The target was a phage tail assembly protein from Enterobacteriaceae.

Target sequence: MNKENVVTLDKPVVRGEQIIDQVTLMKPTAGTLRGVSLAAVANAEVDALIKVLPRMTAPMLTEQELAALELPDLVALAGKVVGFLSPSSAQ

Starting binder sequence: MSERREEFRELIKRMMRRMEDVPGITVQTEFTVHLGFMKDAFKKIGDRELFEEALQALISFFRENGASEEELESVIRAHEKRIEEILREFQ

The two are predicted to dock like this:
Amino acid sequence: MNKENVVTLDKPVVRGEQIIDQVTLMKPTAGTLRGVSLAAVANAEVDALIKVLPRMTAPMLTEQELAALELPDLVALAGKVVGFLSPSSAQ
Amino acid sequence: MSERREEFRELIKRMMRRMEDVPGITVQTEFTVHLGFMKDAFKKIGDRELFEEALQALISFFRENGASEEELESVIRAHEKRIEEILREFQ
């Protein structure tokens, strides 16, 4: 497990008796971006992020759950998404 | 209107502080993400002056957290065209 790709939610998602307080971001493939503008995702446009994040989160967060997140938590997820699409420091 | 602006300022601070808890995120990526969220929020409000204030707050936040003036200038230059495009959308 790559802990750099784990985001701890300040306000966990409650799904019945299940509480989701940590989400792992998975690196996108071409299939992940199908039907969504790459430019919109790369520019952190909120509507585009809500569409791709269900395909990039483990456990999977639905669009409805993502739309209900507090903005600071969505920003944290967005940072990982945009980071995957941008050149990172050589490692 | 003053209360709404203050609530927004607090939200921007929470978003910036939240990103500090996300490991492996570059200043470039942080800037990209915050610009996208600020663009989305300010289109709904239609407040150009608040957007400019938020942009200065973002720059000050990076400076306070140890970004050099050279790094800040590089990041701002990299986003200059996007910032200009966002500002034009308020017209």

All structures and effects described here are a model's predictions, plausible but never checked by experiment.

The first mutant was R82→Q, in the binder's fourth helix. The arginine lay against the target's N43 and hydrogen-bonded to its backbone. The calculation disfavored the change, so the starting design remained the reference. Glutamine only grazed N43, probably because it was too short to keep the bond, and a new contact between binder P23 and target E4 did not make up the loss.

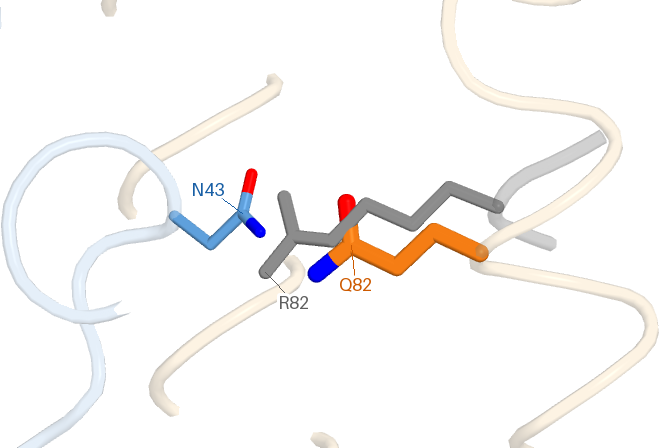
R82→Q beside target N43, with the old side chain in gray, the new one in orange and the target's residues in blue. Only one of the repeated predictions is pictured each time, with dashes for its possible hydrogen bonds; some don't hold up in repeat predictions, and the text doesn't count them.

D40→Y replaced an aspartate in the binder's second helix that rested against the target's V46. This mutation was expected to enhance affinity, and the mutant became the reference. Tyrosine kept the V46 contact and also reached the target's L71. An aromatic ring likely suited these greasy side chains better than a short, charged carboxylate did.

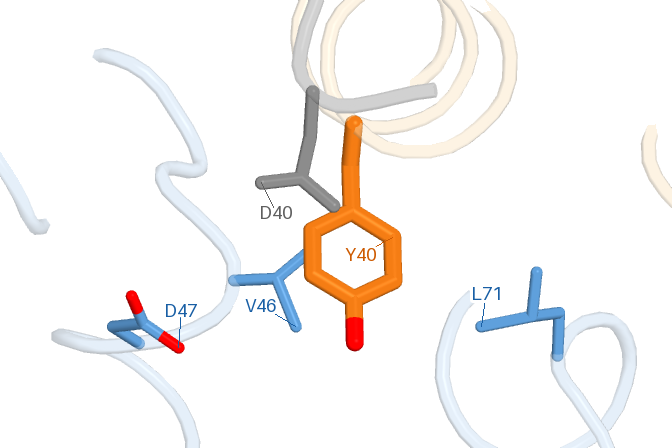
D40→Y with target residues V46, D47 and L71.

In the binder's third helix, Q56→N shortened a glutamine that had no consistent contact with the target. The mutant scored level with the reference and was not kept. Asparagine stayed clear of the target too, so the interface had little to gain or lose.

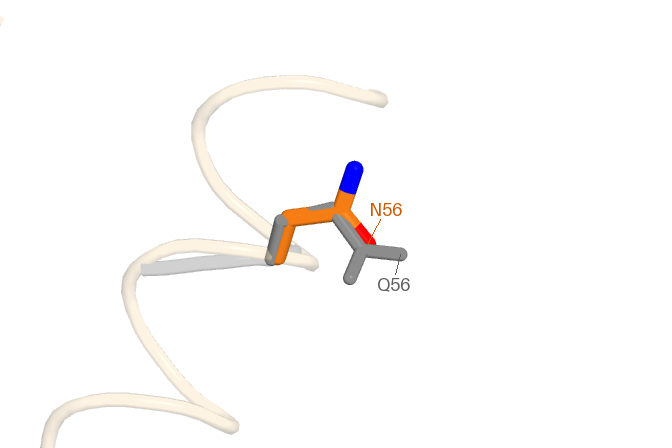
Q56→N, with no target residue near enough to be shown.

I25→L altered the loop between the binder's first two helices, where isoleucine touched the target's G79 and K80. It was predicted to be advantageous and joined Y40 in the reference. Leucine touched only G79. Elsewhere, the binder's R18 picked up the target's V75 and lay less closely against D10, though their salt bridge survived. Moving the side chain's branch away from the backbone may have let the loop settle more comfortably, but the contacts gave no clear explanation.

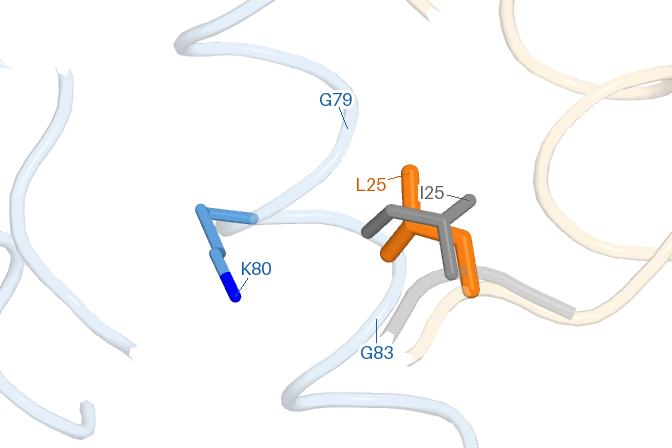
I25→L with target residues G79, K80 and G83.

Y40→F removed the hydroxyl from the binder tyrosine that lay across the target's V46 and L71. The calculation had no real preference, and tyrosine stayed. Phenylalanine made the same contacts, which suggested that the earlier gain at this position came from the ring, with little help from the hydroxyl.

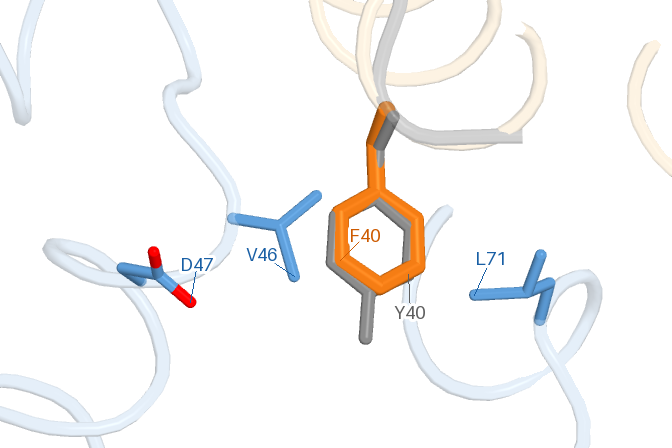
Y40→F with target residues V46, D47 and L71.

Back in the binder's loop, T26→S trimmed a methyl group from a threonine with no lasting hold on the target. The change was predicted to be tolerated but brought no gain, so it was set aside. Serine did not engage the target either, and the methyl appeared to be dispensable.

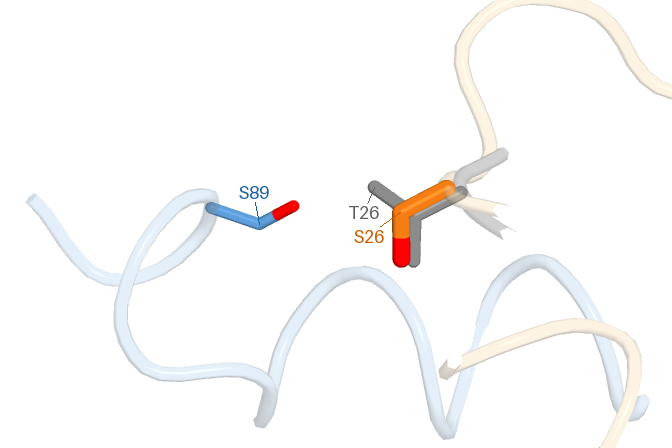
T26→S with target residue S89.

M15→Y put an aromatic ring in the binder's first helix, in place of a methionine nestled against the target's L71, P72 and V75. The mutant scored far below the reference. Tyrosine touched the same residues, but the binder's neighboring L11 lost both L71 and P72, and R18 shifted from V75 toward D10. The rigid ring probably propped this part of the helix away from a surface that flexible methionine could follow closely.

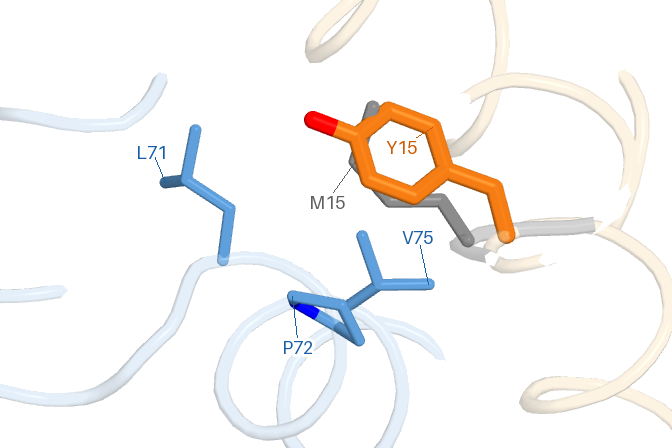
M15→Y with target residues L71, P72 and V75.

V22→D introduced a negative charge into the binder's loop, where valine sat against the target's A76 and K80. It was expected to reduce affinity and was dropped. The aspartate did form a salt bridge with K80, but it gave up A76, while the binder's R18 lost V75 and M19 lost G79. A surface salt bridge has to compete with water, and this one was apparently worth less than the nonpolar contacts it displaced.

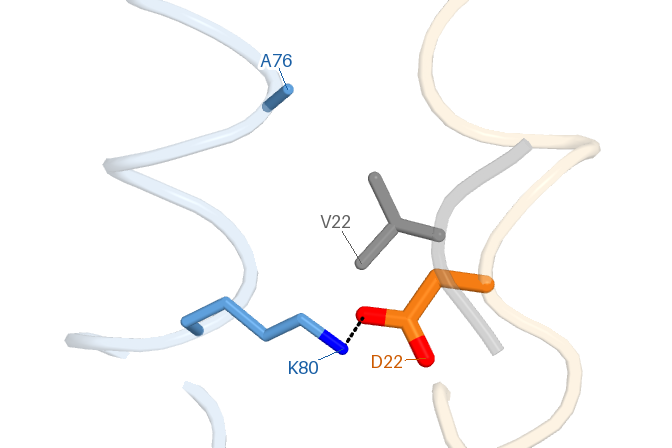
V22→D with target residues A76 and K80.

F37→Y added a hydroxyl to a phenylalanine in the binder's second helix, whose ring sat among the target's V46, L49, L71, L74, V75 and A78. The calculation strongly disfavored it. Tyrosine retained only V75, and the disturbance spread: the binder's T29 and V33 found new contacts, while L11 lost P72 and R18 lost V75 and A76. This hydrophobic pocket likely had neither room nor a hydrogen-bonding partner for the hydroxyl. The same small group that made no difference at position 40 mattered greatly here.

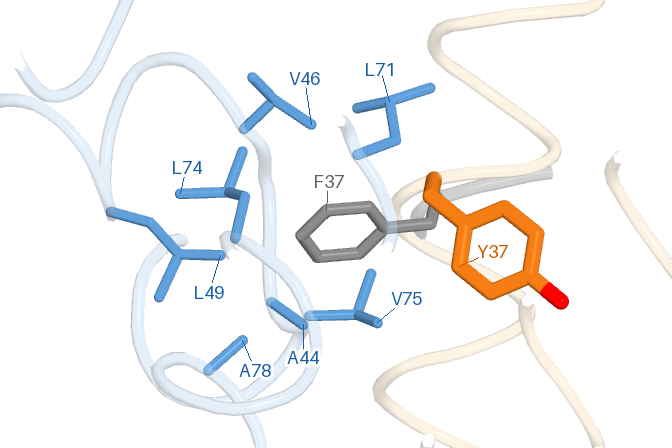
F37→Y with target residues A44, V46, L49, L71, L74, V75 and A78.

R18→Y changed an arginine with several jobs in the binder's first helix. Its tip hydrogen-bonded to the backbone of the target's T8 and formed salt bridges with D10 and D73, and the side chain also lay along P72, V75 and A76. The mutation was predicted to be severely damaging. Tyrosine touched P72 and hydrogen-bonded to D10, but the other interactions vanished, as did the contact between binder M19 and target G79. A neutral hydroxyl was probably a poor substitute for a positive charge between two aspartates.

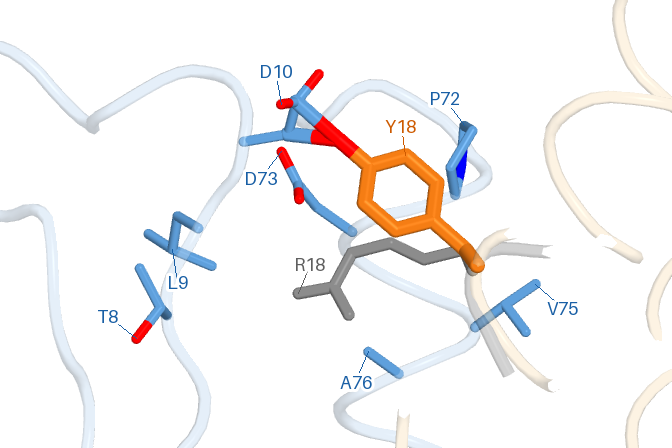
R18→Y with target residues T8, D10, P72, D73, V75 and A76.

One position along the binder, M19→Y replaced a methionine that touched the target's V75 and G79. This mutant scored about the same as the reference, so methionine was retained. Tyrosine kept both contacts and added hydrogen bonds to the backbones of those residues. The binder's V33 gained V75, but R18 lost it, and binder D21 came close to the like-charged target D10. The gains and costs may simply have canceled.

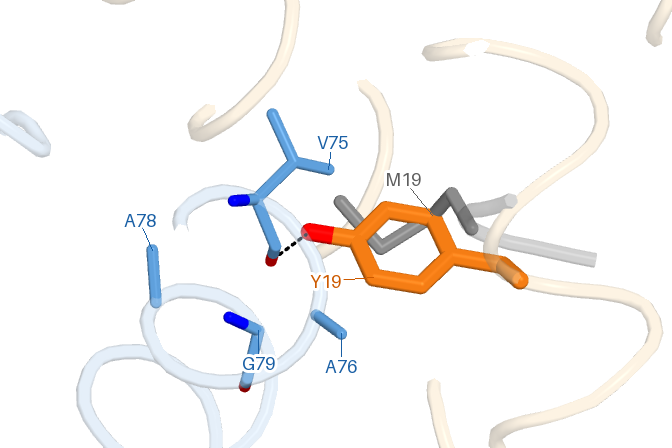
M19→Y with target residues V75, A76, A78 and G79.

M15→Q exchanged the binder methionine on the target's L71, P72 and V75 for a polar side chain of similar length. It was expected to reduce affinity sharply. Glutamine reached all the same residues, and R18 again slipped from V75 toward D10. The likely cost was burying an amide against a nonpolar patch that could not replace its hydrogen bonds to water. Together with the tyrosine result, this suggested that position 15 needed to be both slim and hydrophobic.

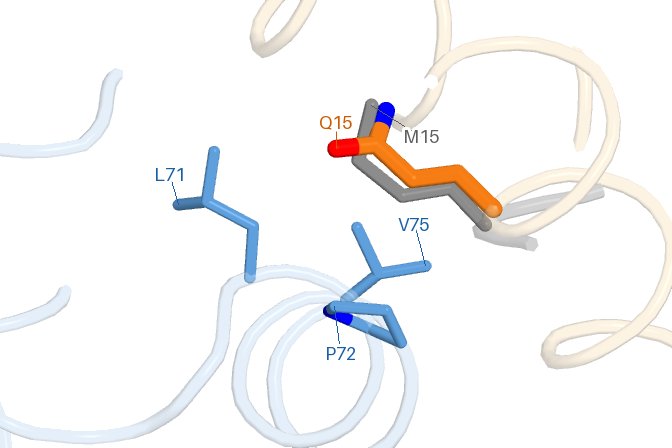
M15→Q with target residues L71, P72 and V75.

R18→F placed a purely nonpolar ring where the binder's arginine bonded to the target's T8, D10 and D73. The mutant fell far below the reference in the calculation. Phenylalanine leaned on D10 and P72 with no hydrogen bond or salt bridge, while the binder's M15 lost L71 and M19 lost G79. As with tyrosine, the acidic site lacked a positive partner, which may have loosened the surrounding helix as well.

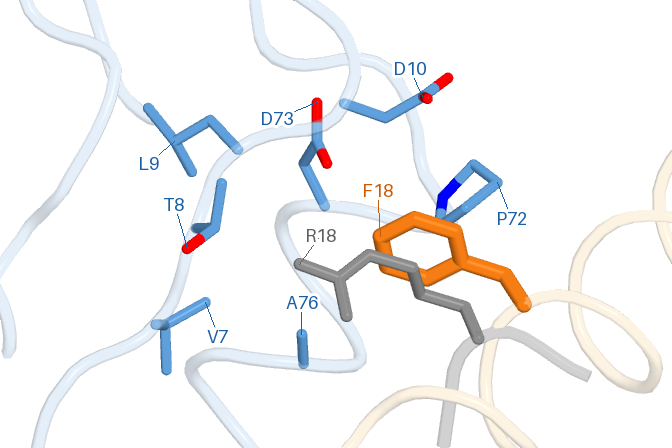
R18→F with target residues T8, D10, P72, D73 and A76.

R18→W swapped that same arginine, with its salt bridges to the target's D10 and D73, for a larger ring system that can donate a hydrogen bond. The calculation weighed heavily against it. The model could not place this mutant on the target with confidence, so no new contacts could be trusted. All three aromatics had now fared badly here, consistent with a need for arginine's charge and flexible reach.

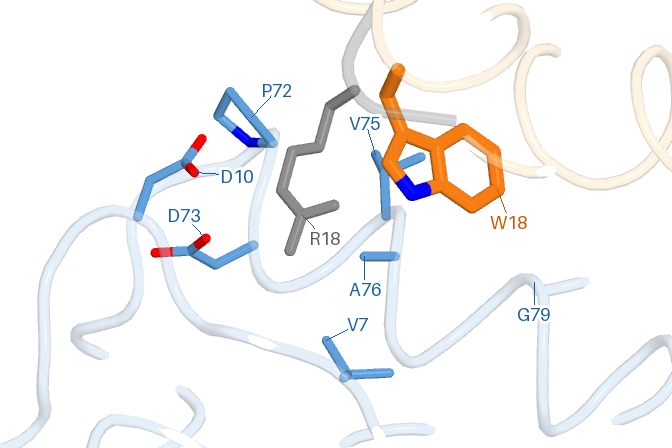
R18→W with target residues V7, D10, P72, D73, V75, A76 and G79.

H34→W enlarged a histidine in the binder's second helix that only brushed the target's V75. The predicted damage was large. Tryptophan made no consistent contact with the target, and the binder's R18 and M19 lost V75 and G79, respectively. Its bulk may have disturbed the way the binder's helices fitted together, though the contacts alone could not establish that.

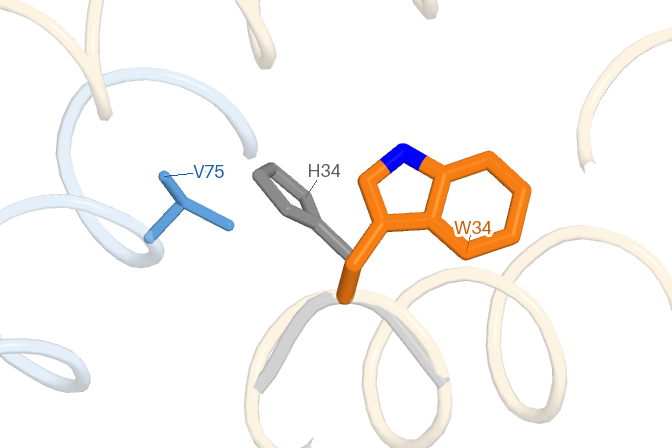
H34→W with target residue V75.

F37→R put a charged side chain in place of the binder ring enclosed by the target's V46, L49, L71, L74, V75 and A78. It scored far below the reference, and the model found no reliable bound arrangement. Burying a charge among hydrocarbon side chains is costly, and both this mutant and the tyrosine pointed to a pocket that did not accept polar groups.

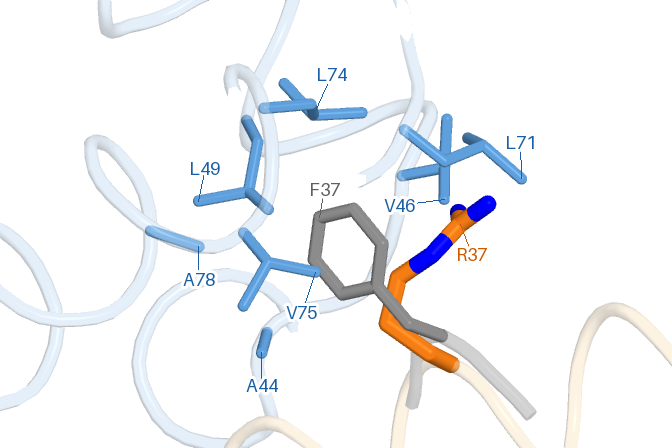
F37→R with target residues A44, V46, L49, L71, L74, V75 and A78.

M19→L substituted a shorter, branched side chain for the binder methionine touching the target's V75 and G79. The calculation favored it, and it entered the reference. Leucine kept V75 but no longer reached G79, so added contact did not explain the gain. Leucine suits helices and has less flexibility to lose on binding, which may have helped.

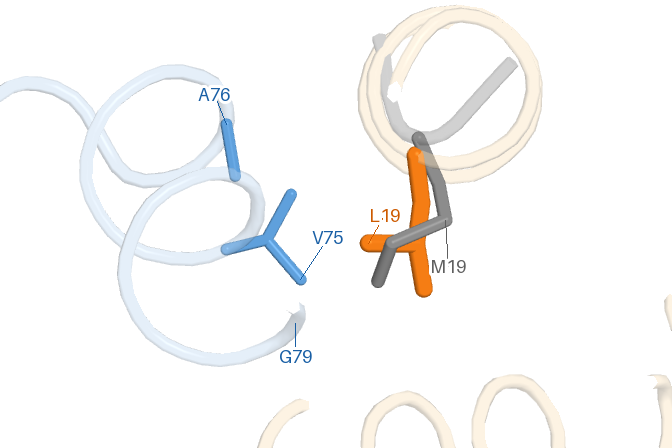
M19→L with target residues V75, A76 and G79.

That mutant, carrying D40→Y, I25→L and M19→L, was the best design overall. It scored far above the starting design, and its interface was modeled with confidence.

Final binder sequence: MSERREEFRELIKRMMRRLEDVPGLTVQTEFTVHLGFMKYAFKKIGDRELFEEALQALISFFRENGASEEELESVIRAHEKRIEEILREFQ

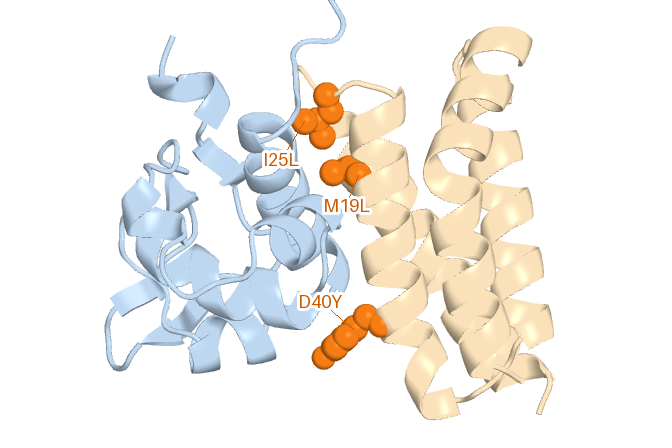
The final complex, with the target in pale blue, the binder in pale orange and the mutated side chains as orange spheres.

For this target, the predictions favored a close-fitting hydrophobic center with charged anchors at its edges. Binder F37 filled the pocket formed by the target's V46, L49, L71, L74, V75 and A78, and M15, flanked by L11, covered the patch around L71 and P72. The calculation preferred an aromatic ring at binder position 40, either tyrosine or phenylalanine, leucine at 19 and 25, and nonpolar valine at 22.

At the edges, it favored arginine at binder position 18, bonded to the target's D10 and the backbone of T8, and at 82, reaching the backbone of N43. The final model also had salt bridges from binder R14 to target E70, and from binder K39 and R82 to target E45, though R14 and K39 were never varied. Positions 26 and 56 were indifferent to the conservative changes tried.

The changes to avoid, by these predictions, were polar or charged groups at 37, a ring or an amide at 15, aromatics at 18, tryptophan at 34, aspartate at 22 and a shortened side chain such as glutamine at 82. A new hydrogen bond or salt bridge did not by itself improve a design, and matching each side chain's shape and polarity to its surroundings appeared to count for more.